Designing a nanobody against a phage tail assembly chaperone

The target, a tail assembly chaperone protein from an uncultured Caudovirales phage: MAIVYLEDGRLADQFVMGSEPYVLSDSLVMQPEDYALLTPEAIAAMKQARYDNWYAFITAPRPDPLPEDVSAGLPSEESSVVEV

The starting nanobody, numbered sequentially along its chain: QVQLVESGGGLVQPGGSLRLSCVASGFTSSFYLDNWFRQAPGKEREFVAGVLRIGNITYYADSVKGRFTVSRDDAKNTVYLQMNSLKPEDTGVYYCKRVDFDRSLSLWGQGTQVTVSS

The two are predicted to dock like this:
């Protein structure tokens, strides 16, 4: 967990969550004054929700037009900082 | 357009109760939190209470713990602040603020006046 400040003044709370092979590295980004009001419980819940949403996306069944054996639903695609 | 509207303020005697409402319109359900703030004349705006929609996790300023309760009604897209055992120190304009993480925006309501006086 690492707190950094972005050039535009927003706070980024960097975190890593999960266990192999499903590990998410991500950040909660918000204004510092908003972050300062959150309890540890609220912060943890936000991180858990981010992880759960990512996990559901990466493990969802997908139509694979090619070999069945190759489609082992691998998670580690590029850049997960894009919110989709 | 997205907007927040507070209501429920008024004049009340010390020891009394009020319930404030903050109605959000133009929002879809998403990841967000709602905070209540208050501002007395000549003072800086201060945090009162908040609720994270996910998990319905509440948090409070020390000065209001045990007296105020924040809650939500998702069907009405409304957050409430139940204020009990009111004190003259609770006097001020109460604002709601929504931090919407899906839309990357924050919004303030216009405020509702609460006056606690004998």
């Amino acid at each position: 967990m690492a707190i950094v400040y972005l050039e535009d003044g927003r706070l980024a709370d960097q975190f890593v969550m999960g266990s192999e092979p499903y590990v998410l590295s991500d950040s909660l980004v918000m204004q510092p004054e908003d972050y300062a009001l959150l309890t540890p419980e609220a912060i943890a819940a936000m991180k858990q929700a981010r992880y759960d949403n990512w996990y559901a996306f990466i493990t969802a069944p997908r139509p694979d037009p090619l070999p069945e054996d190759v489609s082992a639903g691998l998670p580690s695609e590029e850049s997960s900082v894009v919110e989709v | 357009q997205v907007q927040l509207v507070e209501s429920g303020g008024g004049l009340v005697q010390p020891g009394g109760s009020l319930r404030l409402s903050c109605v959000a319109s133009g929002f879809t359900s998403s990841f967000y939190l709602d905070n209540w703030f208050r501002q007395a004349p000549g003072k800086e705006r201060e945090f009162v209470a908040g609720v994270l929609r996910i998990g319905n996790i509440t948090y409070y300023a020390d000065s209001v713990k045990g007296r105020f309760t924040v809650s939500r009604d998702d069907a009405k897209n409304t957050v409430y602040l139940q204020m009990n055992s009111l004190k003259p120190e609770d006097t001020g304009v109460y604002y709601c603020k929504r931090v919407d993480f899906d839309r990357s925006l924050s919004l303030w309501g216009q405020g509702t006046q609460v006056t606690v006086s004998s």

Every structure and outcome here is a computed prediction, and none rests on measurement.

With K97E in the nanobody's CDR3, is predicted binding stronger or weaker? Weaker. The substitution turns a positive side chain into a negative one, but neither version settles into a reliable position on the target, so no contact explains the loss. The starting sequence remains the working design.

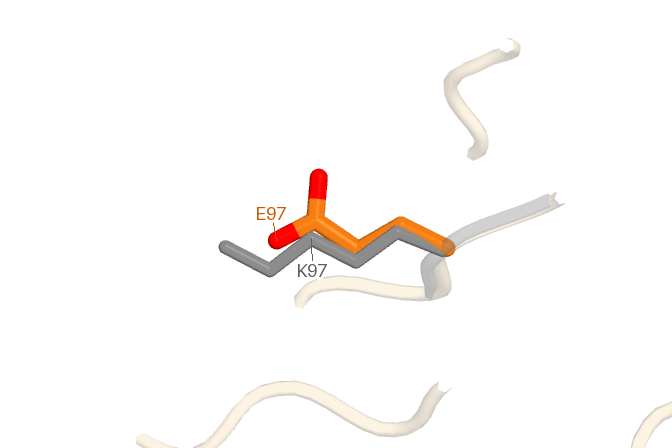
K97E, with the old binder overlaid on the new pose, the old side chain gray and the new one orange; target residues, blue in these close-ups, are too distant to appear. These views use one predicted model apiece and draw its polar contacts as dashes; only those that persist from model to model count as bonds in the text.

Take L52F and R53N in CDR2 together with V99I in CDR3. Should we expect a stronger binder than the working design, or a weaker one? A weaker one. Two hydrophobic side chains grow and a positive charge disappears. The placement stays uncertain, and we cannot separate the three effects.

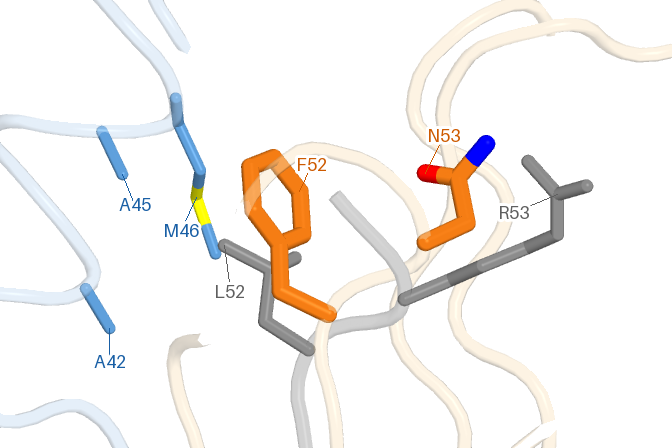
L52F and R53N, with target Ala42, Ala45 and Met46.

Does V99R make the nanobody stickier in the model? No, less sticky. A long, charged side chain replaces a compact hydrophobic one in CDR3, and there is still no dependable complex in which to look for a cause.

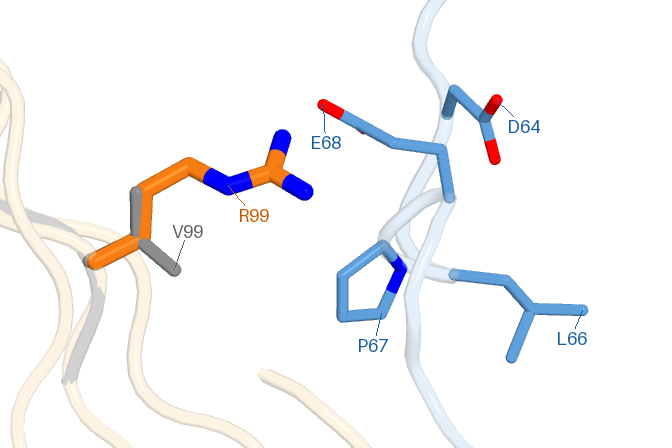
V99R, with the old binder overlaid on the new pose, near target Asp64, Leu66, Pro67 and Glu68.

Is a design with I54H and Y59A in CDR2 and F101N in CDR3 predicted to bind worse? Yes, worse. All three give up hydrophobic or aromatic surface, which may matter, though the binding mode remains unresolved.

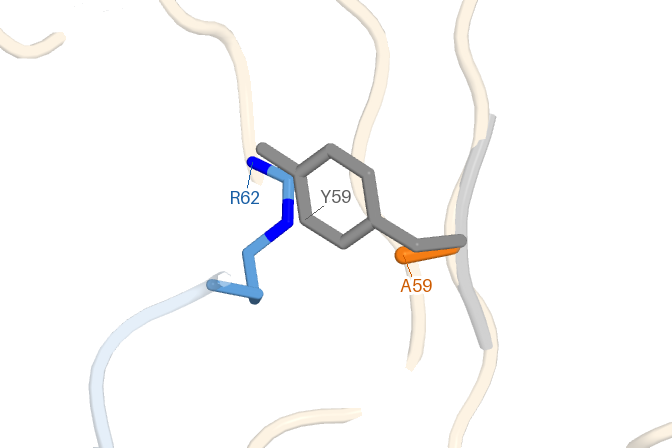
Y59A, with the old binder overlaid on the new pose, near target Arg62.

Would you call Y59H a predicted gain, a loss, or neutral for binding? A loss. Histidine keeps a ring at this CDR2 position, but a smaller, more polar one, and the nanobody still finds no convincing pose.

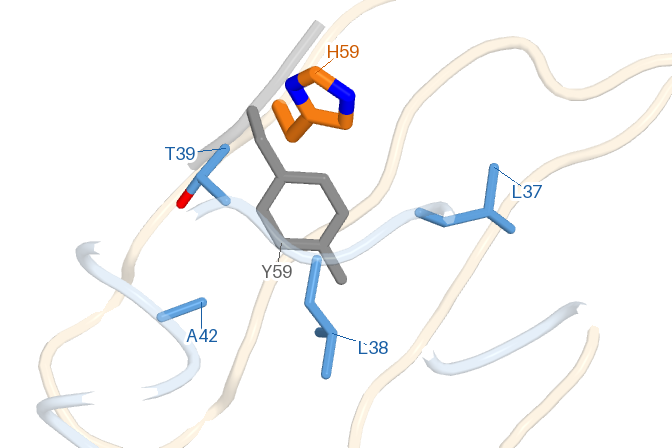
Y59H, with target Leu37, Leu38, Thr39 and Ala42.

Which word fits the computed binding of Y59E, stronger or weaker? Weaker. Glutamate trades the ring for a negative charge, again without a trustworthy pose. Both single substitutions suggest that this position prefers tyrosine to a more polar residue.

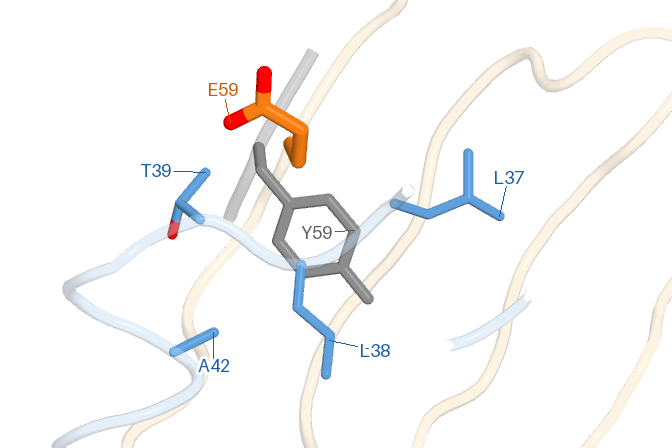
Y59E, with target Leu37, Leu38, Thr39 and Ala42.

Does F101V, in CDR3, give a stronger or a weaker binder in the prediction? A far stronger one. With Phe101 the nanobody had no settled position; now it docks, and Val101 rests against the target's Met46, on a helix. Valine is still hydrophobic but much smaller, so a plausible reading is that the phenyl ring kept the loop from seating. This becomes the working design.

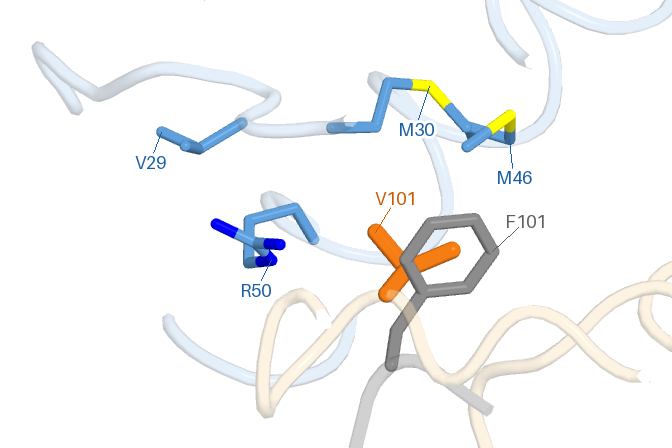
F101V, with target Val29, Met30, Met46 and Arg50.

Are N35S in CDR1 plus I57F and Y59I in CDR2 expected to make it stickier? No, less sticky. Ser35 only grazes the target's Leu37, as Asn35 did. Phe57 keeps isoleucine's contacts with Glu41 and Ala42 and also reaches Ala45. Tyr59, however, lay across target Leu37, Leu38 and Thr39, whereas Ile59 meets only Leu37. That shrunken coverage may be the cost, although the three substitutions are tested together.

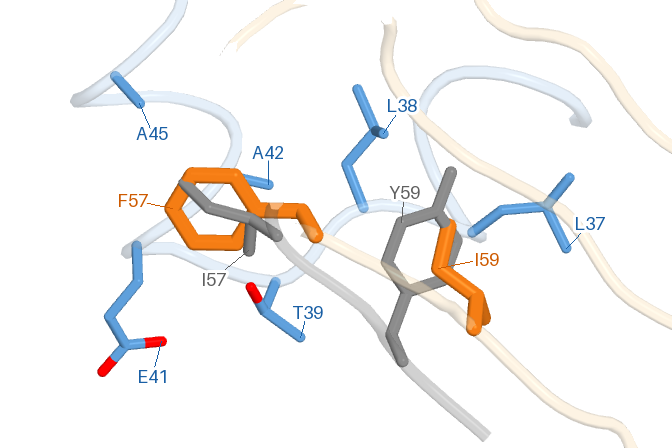
I57F and Y59I, with target Leu37, Leu38, Thr39, Glu41, Ala42 and Ala45.

Will L52I bind worse, according to the model? Yes, worse. Leu52 of CDR2 sits against the target's Ala42 and Met46, one helical turn apart, and with isoleucine the pose becomes unreliable. The two side chains are the same size, but isoleucine branches closer to the backbone, which may fit poorly among the present neighbors.

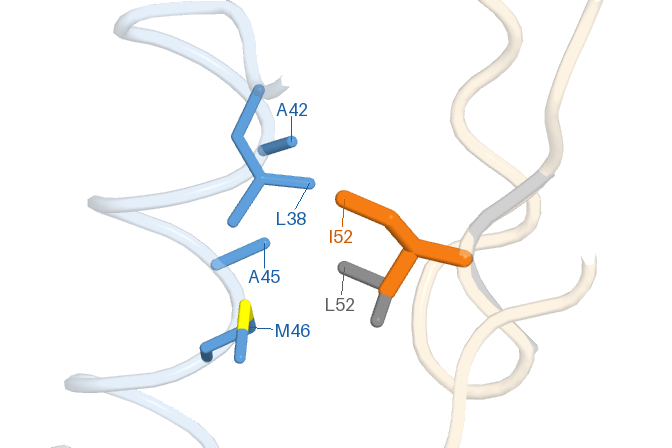
L52I, laid onto the earlier pose, with target Leu38, Ala42, Ala45 and Met46.

Combine L52M in CDR2 with D102P and S104G in CDR3: a predicted gain, a loss, or neutral? A large loss, and the docking is no longer secure. Besides Leu52's packing, the working design has a salt bridge from Asp102 to the target's Arg50, while Ser104 hydrogen-bonds to the target's Arg10 and the backbone of Val29. Proline removes the charge and constrains the loop, and glycine removes the hydroxyl. This design alone cannot tell us which matters.

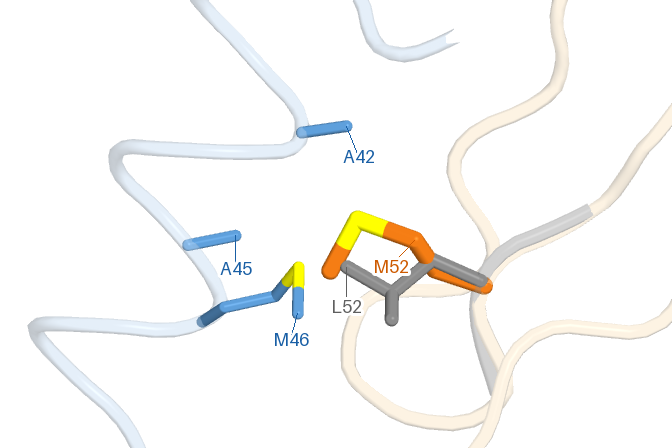
L52M, laid onto the earlier pose, with target Ala42, Ala45 and Met46.

Stronger or weaker: what is predicted for F31Y, Y59A and S104A together? Much weaker, with no well-defined complex. Phe31 of CDR1 lay against target Met46 and Arg50, and tyrosine adds a hydroxyl to that ring. Ala59 is too short to cover Leu37 through Thr39 as tyrosine did, and Ala104 lacks serine's hydrogen-bonding side chain. Any of these could contribute.

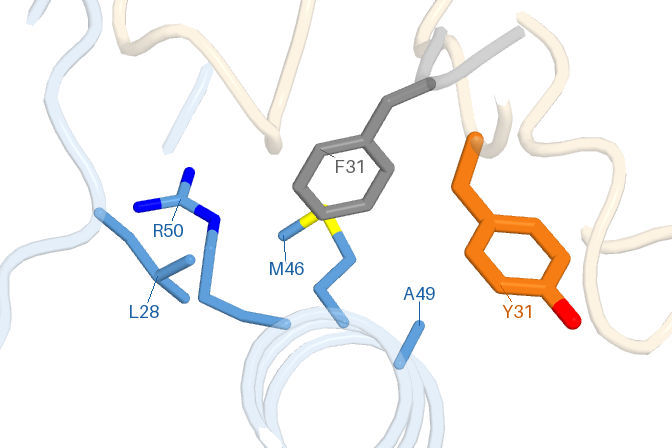
F31Y, with target Leu28, Met46, Ala49 and Arg50.

Would you expect I54M and I57L in CDR2, with S106G in CDR3, to yield a stronger binder or a weaker one? A much weaker one, whose placement is uncertain. Ile54 touched the target's Ala49, Ile57 rested on Glu41 and Ala42, and Ser106 merely brushed Asp34. Both CDR2 replacements are hydrophobic, so if they are responsible, the difficulty is probably their shape.

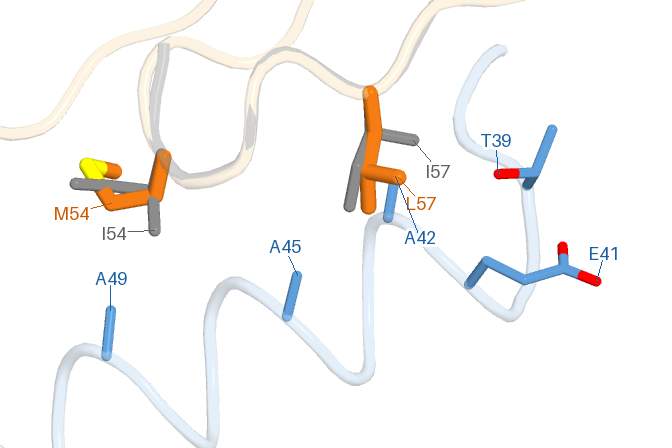
I57L and I54M, with target Thr39, Glu41, Ala42, Ala45 and Ala49.

Does L33S raise the nanobody's predicted stickiness? No, it lowers it sharply. Leu33 of CDR1 presses against Leu38, in a loop between target helices, and with serine the model cannot place the nanobody reliably. A short, polar side chain presumably leaves that hydrophobic patch uncovered.

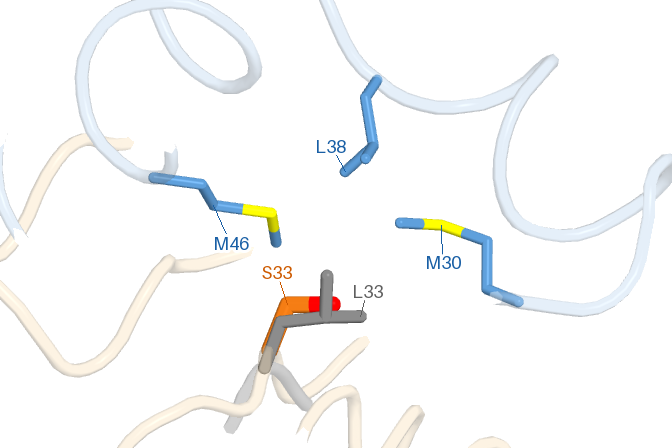
L33S, with target Met30, Leu38 and Met46.

Is L52M by itself computed to bind worse? Yes, worse. The defined pose, with Leu52 on target Ala42 and Met46, is lost, perhaps because flexible methionine fills the space less snugly. The drop is smaller than when D102P and S104G came along, suggesting that this pair added a cost of its own.

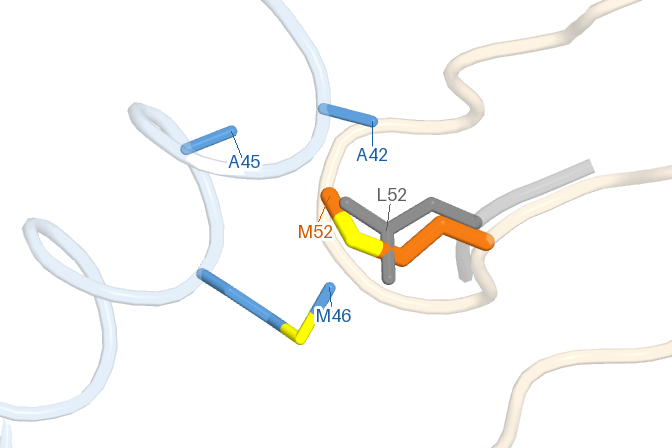
L52M, with target Ala42, Ala45 and Met46.

How would you label S104G alone for predicted binding: gain, loss, or neutral? Gain. Ser104 packed against and hydrogen-bonded to the target's Arg10, and also bonded to the backbone of Val29. Gly104 gives up Arg10 and pairs backbone to backbone with Val29, and the nanobody's Val101 now does the same. Glycine's flexibility probably lets CDR3 line up along this target strand. Elsewhere, Phe31 shifts from target Met46 to Ala49 and Asn53, and Tyr59 leaves Thr39. The result also makes D102P the likelier source of the earlier extra cost. Gly104 joins the working design.

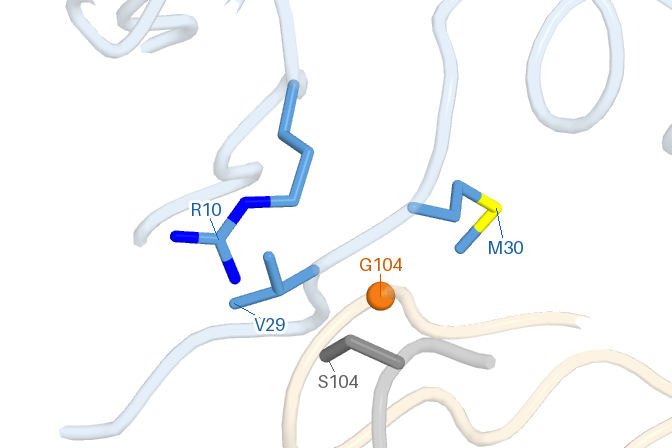
S104G, with target Arg10, Val29 and Met30.

Now try Y59I alone: is modelled binding stronger or weaker? Far weaker. In the working design Tyr59 spans the target's Leu38 and Ala42. Ile59 holds only Leu38, and the nanobody's Leu33 also loses touch with Met46. Since isoleucine is thoroughly hydrophobic, the position seems to need the reach and flat face of tyrosine, which would fit the alanine, histidine and glutamate designs too.

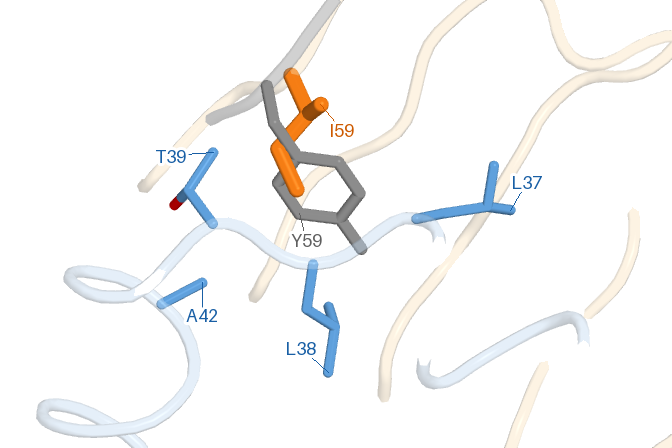
Y59I, with target Leu37, Leu38, Thr39 and Ala42.

Which describes the prediction for L52I and I54A in CDR2 with L105T in CDR3, a stronger binder or a weaker one? A stronger one. Ile52 keeps leucine's contacts with target Ala42 and Met46. Where Ile54 packed against Ala49, Ala54 only skims Ala45, Met46 and Ala49, and neither leucine nor threonine at 105 touches the target consistently. Recall that L52I alone was unfavorable. The smaller neighbor at 54 may make room for it, or Gly104 may have changed the fit, but the contacts do not settle this. All three substitutions enter the working design.

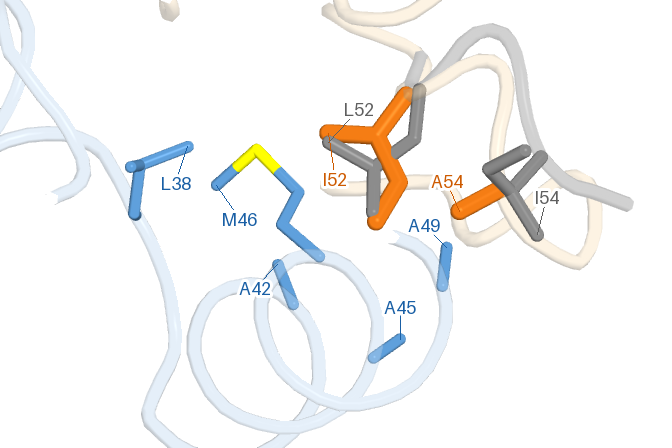
L52I and I54A, with target Leu38, Ala42, Ala45, Met46 and Ala49.

Do F31N and L33K in CDR1, with D102K in CDR3, make for a stickier nanobody in the model? No, a far less sticky one, with no dependable pose. Phe31 had covered target Ala49, Arg50 and Asn53, and Leu33 had covered Leu38 and Met46; both become polar, and Leu33's replacement is charged. Lys102 also puts a positive charge where aspartate paired with the target's Arg50. Each is a plausible liability, and their shares are unknown.

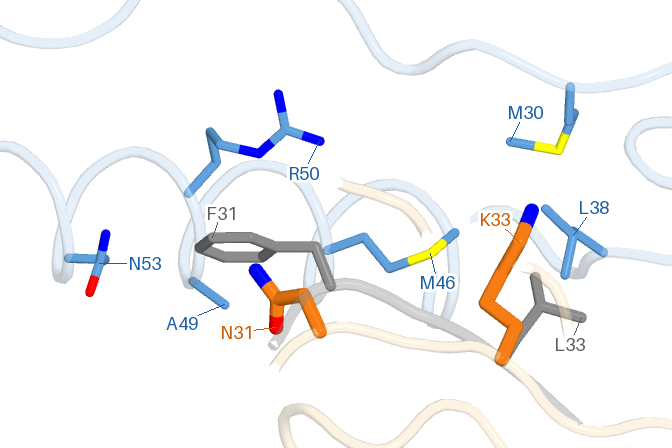
L33K and F31N, laid onto the earlier pose, with target Met30, Leu38, Met46, Ala49, Arg50 and Asn53.

Is a design with I57V in CDR2 and D102Y and R103M in CDR3 expected to bind worse? No, better. Val57 keeps target Glu41 and Ala42 but no longer reaches Ala45, and Phe31 loses Ala49. Tyr102 replaces the salt bridge to Arg50 with packing, a pairing that suits aromatic rings and arginine. Met103 keeps the hydrogen bond that Arg103 made through its backbone to the target's Arg10, while removing a positive charge near that residue. We cannot credit any one substitution, but the salt bridge is evidently dispensable here. All three are kept.

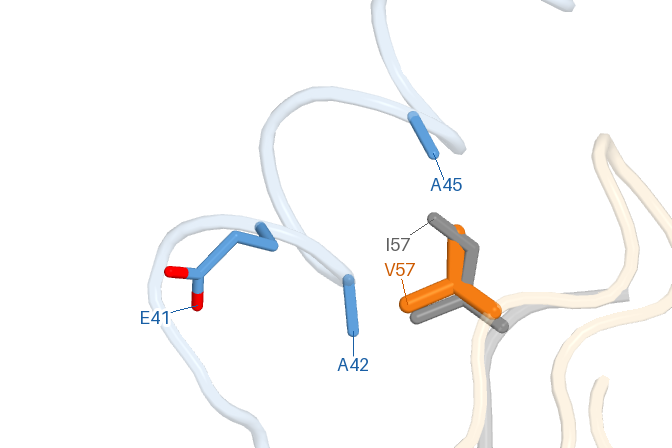
I57V, with target Glu41, Ala42 and Ala45.

That working design is the best overall, with a confidently modelled interface and predicted binding far better than at the start. It carries L52I, I54A, I57V, F101V, D102Y, R103M, S104G and L105T.

Its sequence: QVQLVESGGGLVQPGGSLRLSCVASGFTSSFYLDNWFRQAPGKEREFVAGVIRAGNVTYYADSVKGRFTVSRDDAKNTVYLQMNSLKPEDTGVYYCKRVDVYMGTSLWGQGTQVTVSS

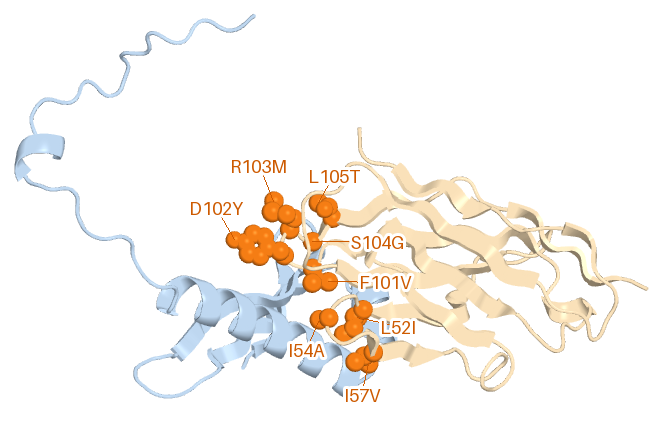
The final complex, with the target pale blue, the nanobody pale orange and the side chains that differ from the start as orange spheres.

So what does this target want from a binder? The predictions favor well-fitted hydrophobic side chains over its Leu37, Leu38, Ala42 and Met46. On the nanobody, that means Leu33 against Leu38 and Met46, the ring of Tyr59 across Leu37, Leu38 and Ala42, and the framework's Phe37 and Phe47 on Leu37. Ile52 and Val57 follow the target helix, with Ile52 favored only in a design that also has Ala54, Gly104 and Thr105. Farther along, Phe31 and Tyr102 both lay aromatic rings against the target's Arg50.

In CDR3, the predictions favor small residues that let the backbone approach the target's strand. Val101 and Gly104, each beneficial as a single substitution, hydrogen-bond to the backbone of Val29, and Val101 also packs against Met30 and Met46. The backbone of Met103 bonds to the target's Arg10. Lys97 forms a salt bridge with the target's Asp34, and Val99 packs against the same residue, which may be why glutamate at 97 and arginine at 99 were unwelcome.

The predictions argue against a bulky ring at 101, a polar residue at 33, methionine at 52, and trading Tyr59 for a smaller or charged side chain. Proline or lysine at 102 is also suspect, though each was seen only alongside other substitutions.